Nanobody substitutions at the surface of a RelE/ParE family toxin

The binder covers a helical stretch and a neighboring loop on a type II toxin-antitoxin system RelE/ParE family toxin from a Chloroflexia bacterium. The helical part offers aromatic and small nonpolar side chains, while the loop presents arginine and histidine. All structures and binding outcomes here are computational predictions, not measurements.

Target sequence: MQSNIRLIITPDAETDIRDILRYTQEQWGRPQRNAYFAVLKQAARRIQSFPEIGRERESGVREYALRHHVVLYRFEGDTVSILRVMHPRRLRD

Starting nanobody: EVQLVESGGGLVQAGGSLRLSCVASGITISNDMMAWYRQPPGNERDWVATIVDGVTVYADSVKGRFTVSRDNAKNTLYLQMNSLEPEDTATYYCWDGDYQIWGQGTLVTVSS

Backbone model:
């Protein structure tokens, strides 16, 4: 069932994504950067479609795991806010 | 040891089809960023297709004709090549980006 959920990418998340894509391009080239950007866009759209798909980490904050990164987001009201896109090791206690 | 081994290359007439395989050993490839490249005779290695996390991306020259897929049970990456043209003649290489390794290549020759 589709919903009218608004998707916001915060400035911190935009910076995270930009850094990830730069690193990917430097290491493996532009085709791989483009493929990985498509992965991140797909993740954001999945979260928008199913805002409770991620595991709740703290009150209102959820995480959605990809192979290489974790997407940290908040779902409140009718809005999904992508907060960070981080390497899994950065999220360990 | 960690290896990628391509197979399935050969001689085929224009308009024909081939399916290339890339079998991984020593690693599990199930969610790795993987790609196919090709090197035409006397030319540089060109990117063909990438698969990562279920997303596939193709070079414009092969879009609609080639399909990349992964069989996790067989630890194998595939390249289905349809409607082959003489310009597709090349040695095809499998690449795993997570481990940064290449296969040895398999030769595809497309004749008129």

Numbering runs sequentially along each chain and follows no antibody scheme. Substitutions are always in the nanobody, and toxin residues are marked as the target's. Each mutant is built from and compared with the template, the best design so far.

1. Asn31 to Ser and Asp32 to Asn in CDR1 accompany Thr56 to Ile in CDR2. Asn31 rests against target Arg67, Asp32 forms a salt bridge with it, and Thr56 has no steady partner. The combination is expected to hurt. The mutant cannot be placed reliably, and neutralizing the arginine's acidic partner is one plausible cause.

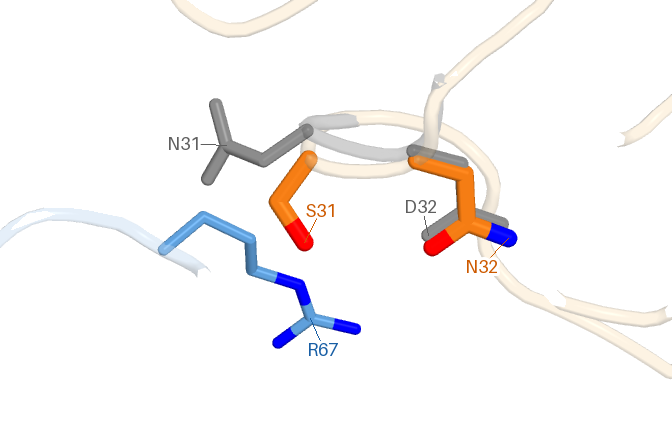
Asn31 to Ser and Asp32 to Asn near target Arg67, overlaid on the template's pose, with old side chains gray, new ones orange and target residues blue. The close-ups each come from a single predicted structure, whose polar contacts are dashed; the text counts only contacts that most of the models share.

2. Asn31 to Lys, Val57 to Arg and Asp98 to Val alter residues touching target Arg67, Ala35 and His68, respectively. They are predicted to diminish binding greatly. No dependable pose emerges, perhaps because the added positive charge suits neither an arginine nor a nonpolar helix face.

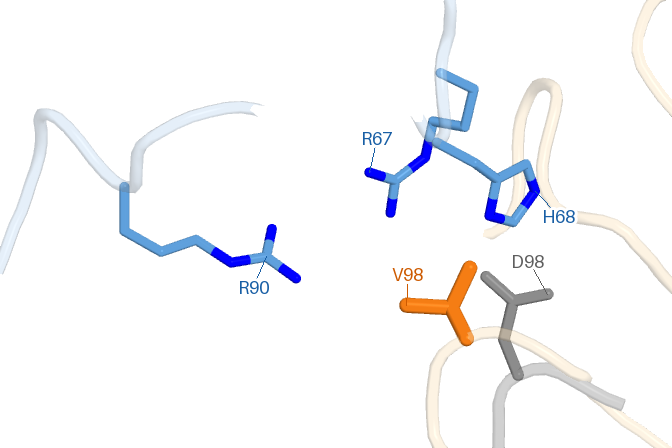
Asp98 to Val, with target Arg67, His68 and Arg90.

3. Val52 to Arg changes a CDR2 residue that sits against target Ala35 and Val39. This mutant is expected to be a weaker binder. Its placement is uncertain, but a long, charged side chain probably fits this nonpolar patch poorly.

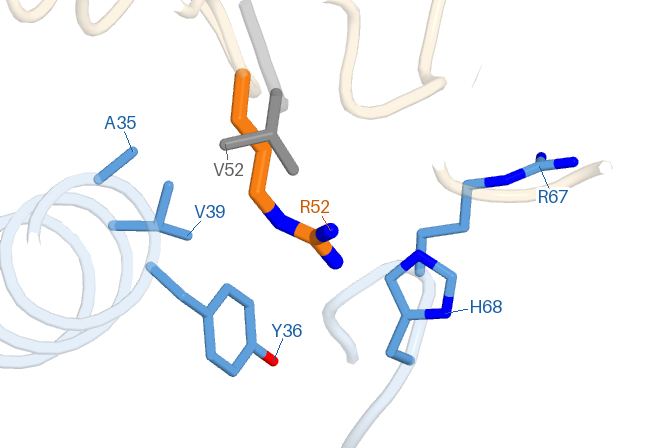
Val52 to Arg, with target Ala35, Tyr36, Val39, Arg67 and His68.

4. Asp53 to Tyr, Val57 to Thr and Asp98 to Phe replace residues touching target Val39, Ala35 and His68, respectively. Together they are predicted to weaken binding. The model settles on no clear complex, and the loss of two acids near the basic loop may contribute.

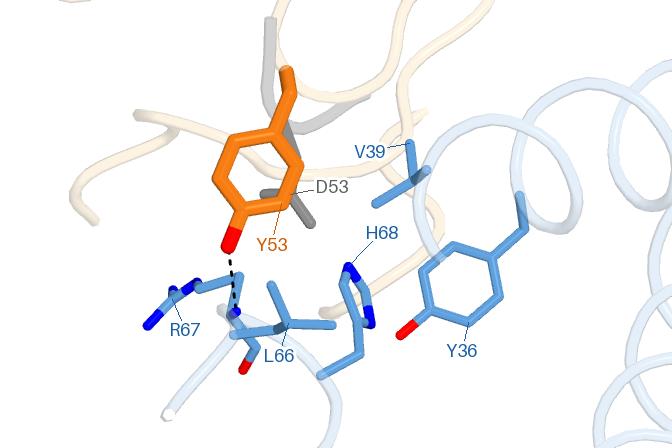
Asp53 to Tyr, with target Tyr36, Val39, Leu66, Arg67 and His68.

5. Asn31 to Pro and Asp53 to Ser join Gly97 to His in CDR3. The first two positions touch target Arg67 and Val39, and Gly97 makes a backbone hydrogen bond with target Trp28. The set is expected to hurt badly. With all three CDRs changed and no reliable pose, the cause is unresolved.

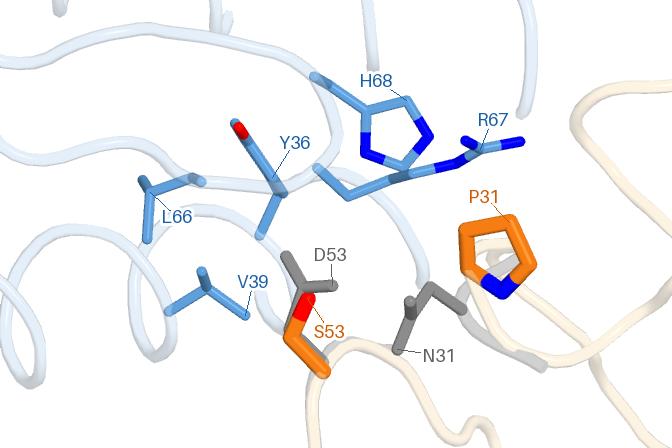
Asp53 to Ser and Asn31 to Pro, overlaid on the template's pose, with target Tyr36, Val39, Leu66, Arg67 and His68.

6. Val52 to Phe puts an aromatic ring where valine meets target Ala35 and Val39. The substitution is predicted to diminish binding. The pose is again uncertain. Since both arginine and phenylalanine fare poorly here, space is probably limited even for a hydrophobic residue.

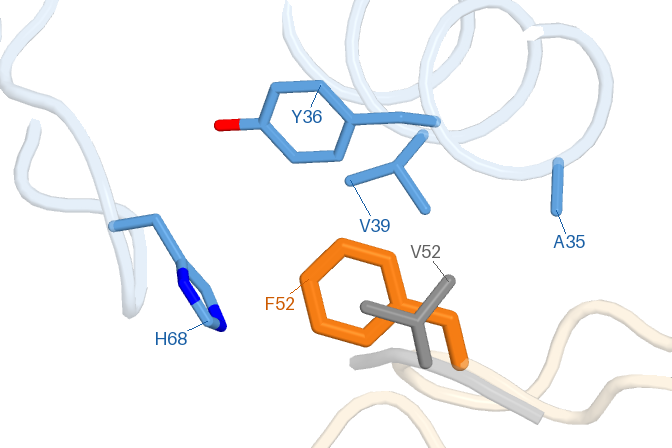
Val52 to Phe, with target Ala35, Tyr36, Val39 and His68.

7. Asp53 to Glu lengthens an acidic side chain that touches target Val39. This is predicted to strengthen binding, and the mutant becomes the template. Glu53 keeps that contact, reaches target Leu66 and Arg67, and hydrogen-bonds to the arginine's backbone, while binder Met33 now meets target Trp28. The extra methylene apparently lets one side chain span helix and loop.

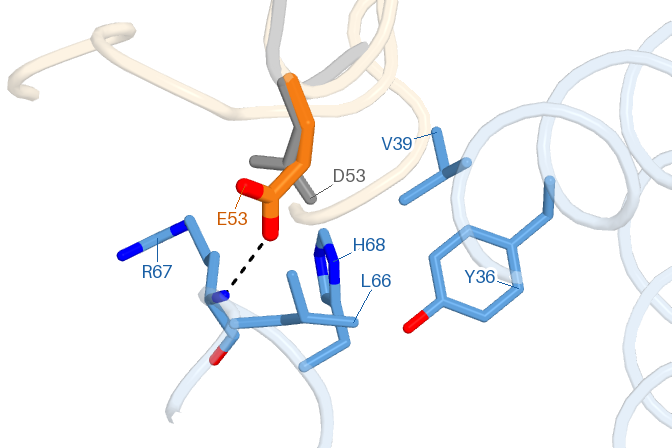
Asp53 to Glu, with target Tyr36, Val39, Leu66, Arg67 and His68.

8. Asp32 to Glu, Gly54 to Glu and Gly97 to Pro come together. Asp32 pairs with target Arg67, Gly54 has no steady partner, and Gly97 bonds through the backbone with target Trp28. A weaker binder is expected. Both interactions survive, Pro97 leans against the tryptophan, and Glu54 remains free. However, binder Asp98 loses its packing against target His68 and the salt bridge it makes with target Arg67 in the template, which may outweigh the gain.

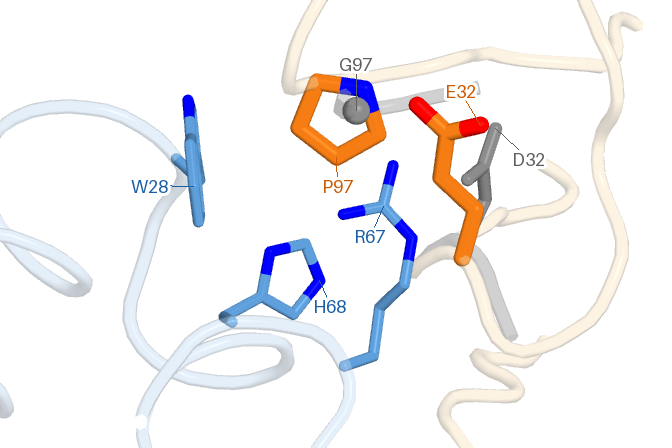
Asp32 to Glu and Gly97 to Pro, with target Trp28, Arg67 and His68.

9. Asn31 to Leu, Ala35 to Lys and Glu53 to Asp affect a neighbor of target Arg67, a residue grazing target Gln32, and the link between helix and loop. They are predicted to weaken binding sharply. No trustworthy pose results. Shortening residue 53 probably reverses the earlier gain, and lysine may crowd the space alanine occupies.

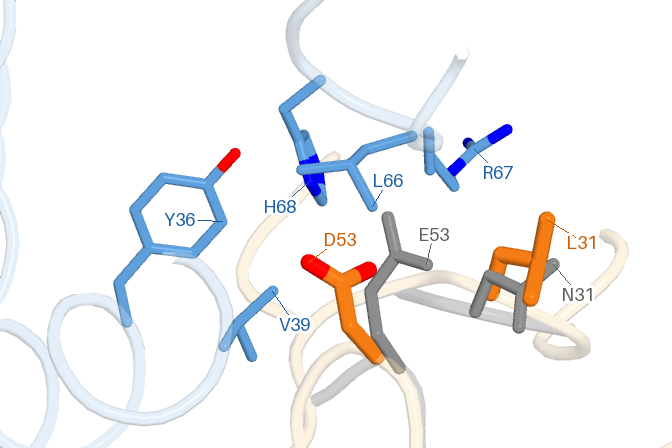
Glu53 to Asp and Asn31 to Leu, overlaid on the template's pose, with target Tyr36, Val39, Leu66, Arg67 and His68.

10. Asp32 to Glu is combined with Gly97 to Trp and Gln100 to Asn. Asp32 pairs with target Arg67, Gly97 bonds with target Trp28, and Gln100 only brushes target Gln27 and Trp28. This mutant is expected to be a much weaker binder. Its position is poorly defined, possibly because an indole is too bulky at 97.

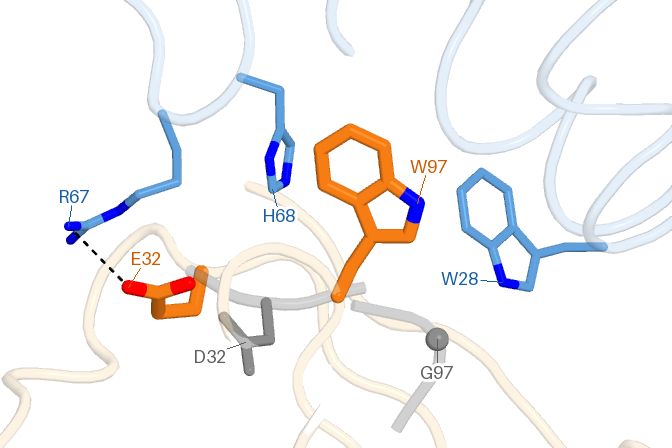
Gly97 to Trp and Asp32 to Glu, with target Trp28, Arg67 and His68.

11. Asn31 to Ser and Asp32 to Gly trim side chains that meet target Arg67, while Ala35 to Arg enlarges one grazing target Gln32. The trio is predicted to diminish binding severely. No convincing complex forms in the model. Removing the salt-bridging acid and crowding position 35 could each be responsible.

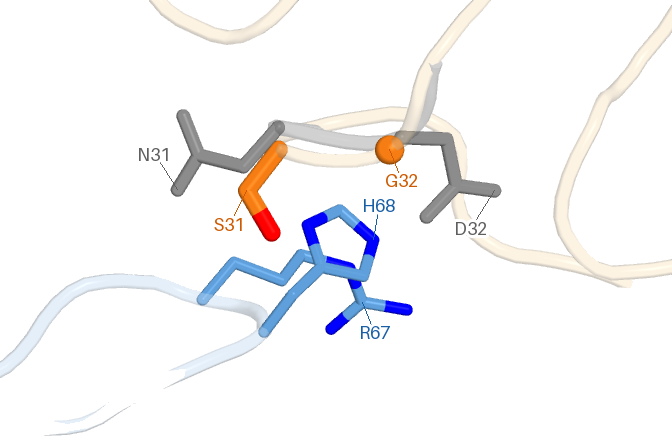
Asn31 to Ser and Asp32 to Gly, overlaid on the template's pose, with target Arg67 and His68.

12. Val57 to Ile adds a methylene to a residue touching target Ala35. Binding is predicted to stay about the same, so the template is retained. Ile57 also reaches target Pro31, suggesting that the site has spare room but gains little from filling it.

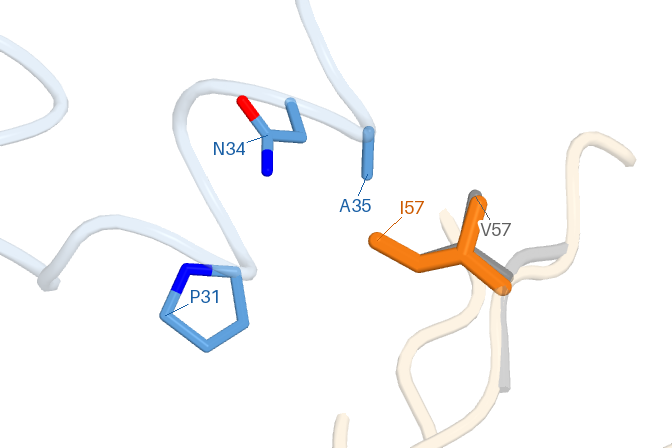
Val57 to Ile, with target Pro31, Asn34 and Ala35.

13. Gly54 to Glu and Gly97 to Pro are joined by Asp98 to Tyr. Gly54 has no steady partner, Gly97 bonds with target Trp28, and Asp98 makes polar contacts with target Arg67 and His68. The set is predicted to boost binding greatly, and all three substitutions enter the template. Pro97 and Tyr98 both lie against target Trp28, Tyr98 also meets target His68, and Glu54 stays free. Binder Met33 gains a backbone hydrogen bond with that histidine. Ring packing seems to outweigh the lost polar contacts at 97 and 98 and Glu53's lost packing against target Arg67. Comparison with mutant 8 points to the tyrosine, although the two also differ at position 32.

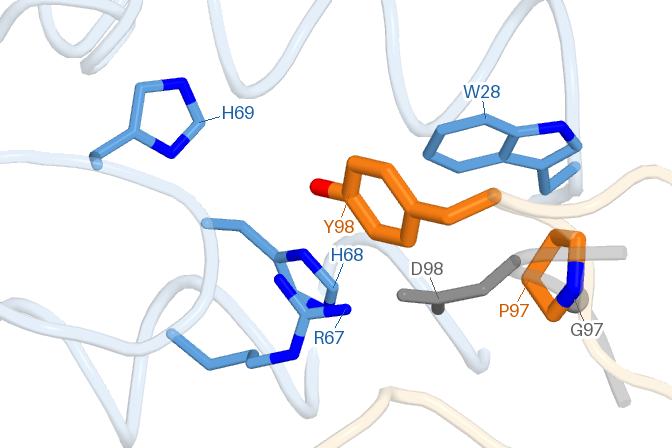
Asp98 to Tyr and Gly97 to Pro, with target Trp28, Arg67, His68 and His69.

14. Asp32 to Asn, Glu53 to Tyr and Tyr98 to Phe change the salt bridge to target Arg67, the hydrogen bond to its backbone, and the ring against target Trp28 and His68. They are expected to hurt considerably. The pose becomes unreliable. Losing both acids is a likely cause, though the missing hydroxyl at 98 could also matter.

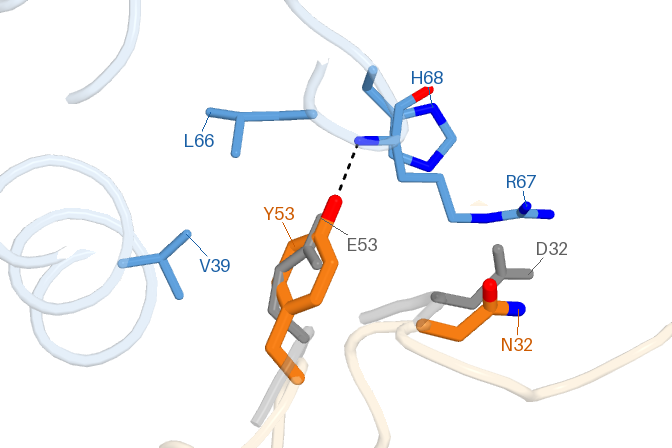
Glu53 to Tyr and Asp32 to Asn, with target Val39, Leu66, Arg67 and His68.

15. Asn31 to Pro, Tyr98 to Trp and Tyr99 to Phe come next. Asn31 touches target Arg67, Tyr99 hydrogen-bonds to it, and Tyr98 meets target Trp28 and His68. A far weaker binder is expected. No firm pose is available, but phenylalanine lacks the bonding hydroxyl, proline may distort CDR1, and tryptophan may be oversized.

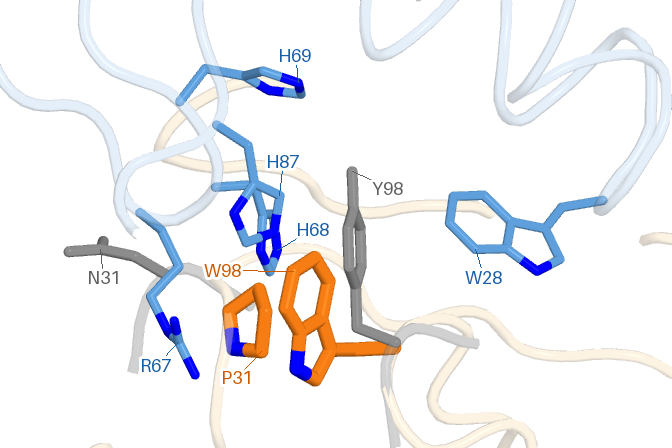
Tyr98 to Trp and Asn31 to Pro, overlaid on the template's pose, with target Trp28, Arg67, His68, His69 and His87.

16. Asp32 to Glu, Val57 to Ile and Gln100 to Glu alter the partner of target Arg67, a neighbor of target Ala35, and a residue now without steady contacts. The combination is expected to help and becomes the template. Glu32 keeps the salt bridge, lies along the arginine and hydrogen-bonds to target His68. Binder Thr28 and Ser30 gain backbone hydrogen bonds with target Arg67, while Met33 loses its bond to the histidine. Ile57 adds target Pro31, and Glu100 remains free. Glu32's reach may explain the gain, but it is not tested alone and also appears in mutants 8 and 10, so context probably matters.

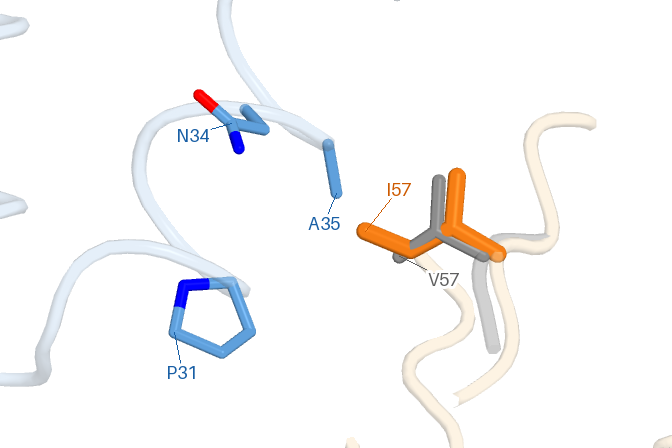
Val57 to Ile, with target Pro31, Asn34 and Ala35.

17. Ser30 to Gly, Glu32 to Asp and Met33 to Phe all lie in CDR1. Ser30 and Glu32 hold target Arg67, Glu32 also bonds to target His68, and Met33 rests against target Gln32 and Tyr36. The changes are predicted to weaken binding markedly. Phe33 adds target Trp28 and His68, but Gly30 loses contact and Asp32 keeps only the salt bridge. Binder Thr28, Tyr37 and Tyr98 lose their links to target Arg67, Gln32 and Trp28, respectively. The new ring may gain contacts by displacing more useful ones.

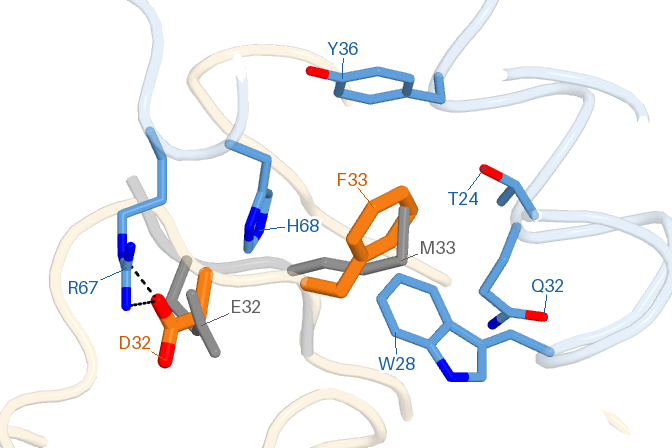
Met33 to Phe and Glu32 to Asp, with target Thr24, Trp28, Gln32, Tyr36, Arg67 and His68.

18. Val52 to Gly removes a side chain touching target Ala35, Tyr36 and Val39, while Pro97 to Tyr and Tyr98 to Asp replace the rings against target Trp28. This is predicted to diminish binding substantially. The mutant has no well-defined pose, probably because packing is disrupted in both CDR2 and CDR3.

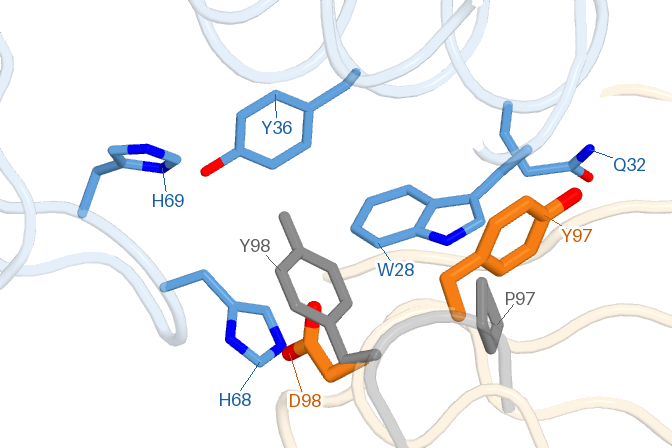
Tyr98 to Asp and Pro97 to Tyr, overlaid on the template's pose, with target Trp28, Gln32, Tyr36, His68 and His69.

The best design is mutant 16, which carries Glu32, Glu53, Glu54, Ile57, Pro97, Tyr98 and Glu100. Its interface is modelled with confidence, and it is expected to be a much stronger binder than the starting nanobody.

Final sequence: EVQLVESGGGLVQAGGSLRLSCVASGITISNEMMAWYRQPPGNERDWVATIVEEVTIYADSVKGRFTVSRDNAKNTLYLQMNSLEPEDTATYYCWDPYYEIWGQGTLVTVSS

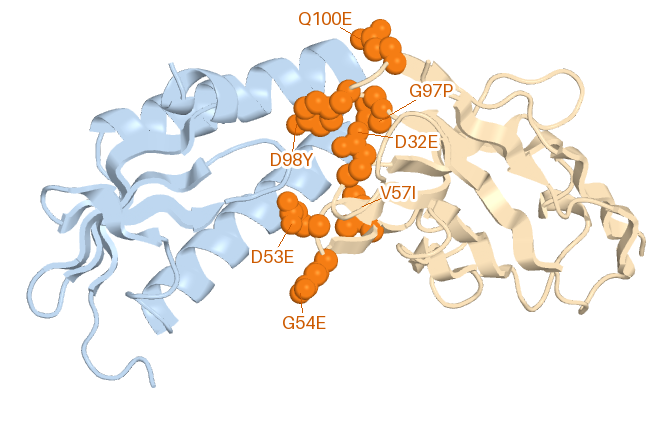
The final complex, with the target pale blue, the binder pale orange and side chains that differ from the start as orange spheres.

The predictions favor a binder that meets the target's loop with acids and its helical surface with closely fitted nonpolar groups. Around target Arg67 and His68, they favor glutamate at binder position 53 and, in the final context, at 32, supported by the CDR1 backbone. Against target Trp28, they favor Pro97 and Tyr98 together, beside the unchanged Trp95. Target Ala35 and Val39 suit a compact valine at binder position 52, with valine or isoleucine at 57. Binder Met33 and framework Tyr37 and Trp47 complete the cover over target Pro31, Gln32 and Tyr36.

The clearest thing to avoid is a large side chain at binder position 52. Evidence from combined substitutions also argues against removing the acids at 32 or 53, replacing Asn31, putting long basic residues at 35 or 57, and placing aromatic rings at 33 or 97.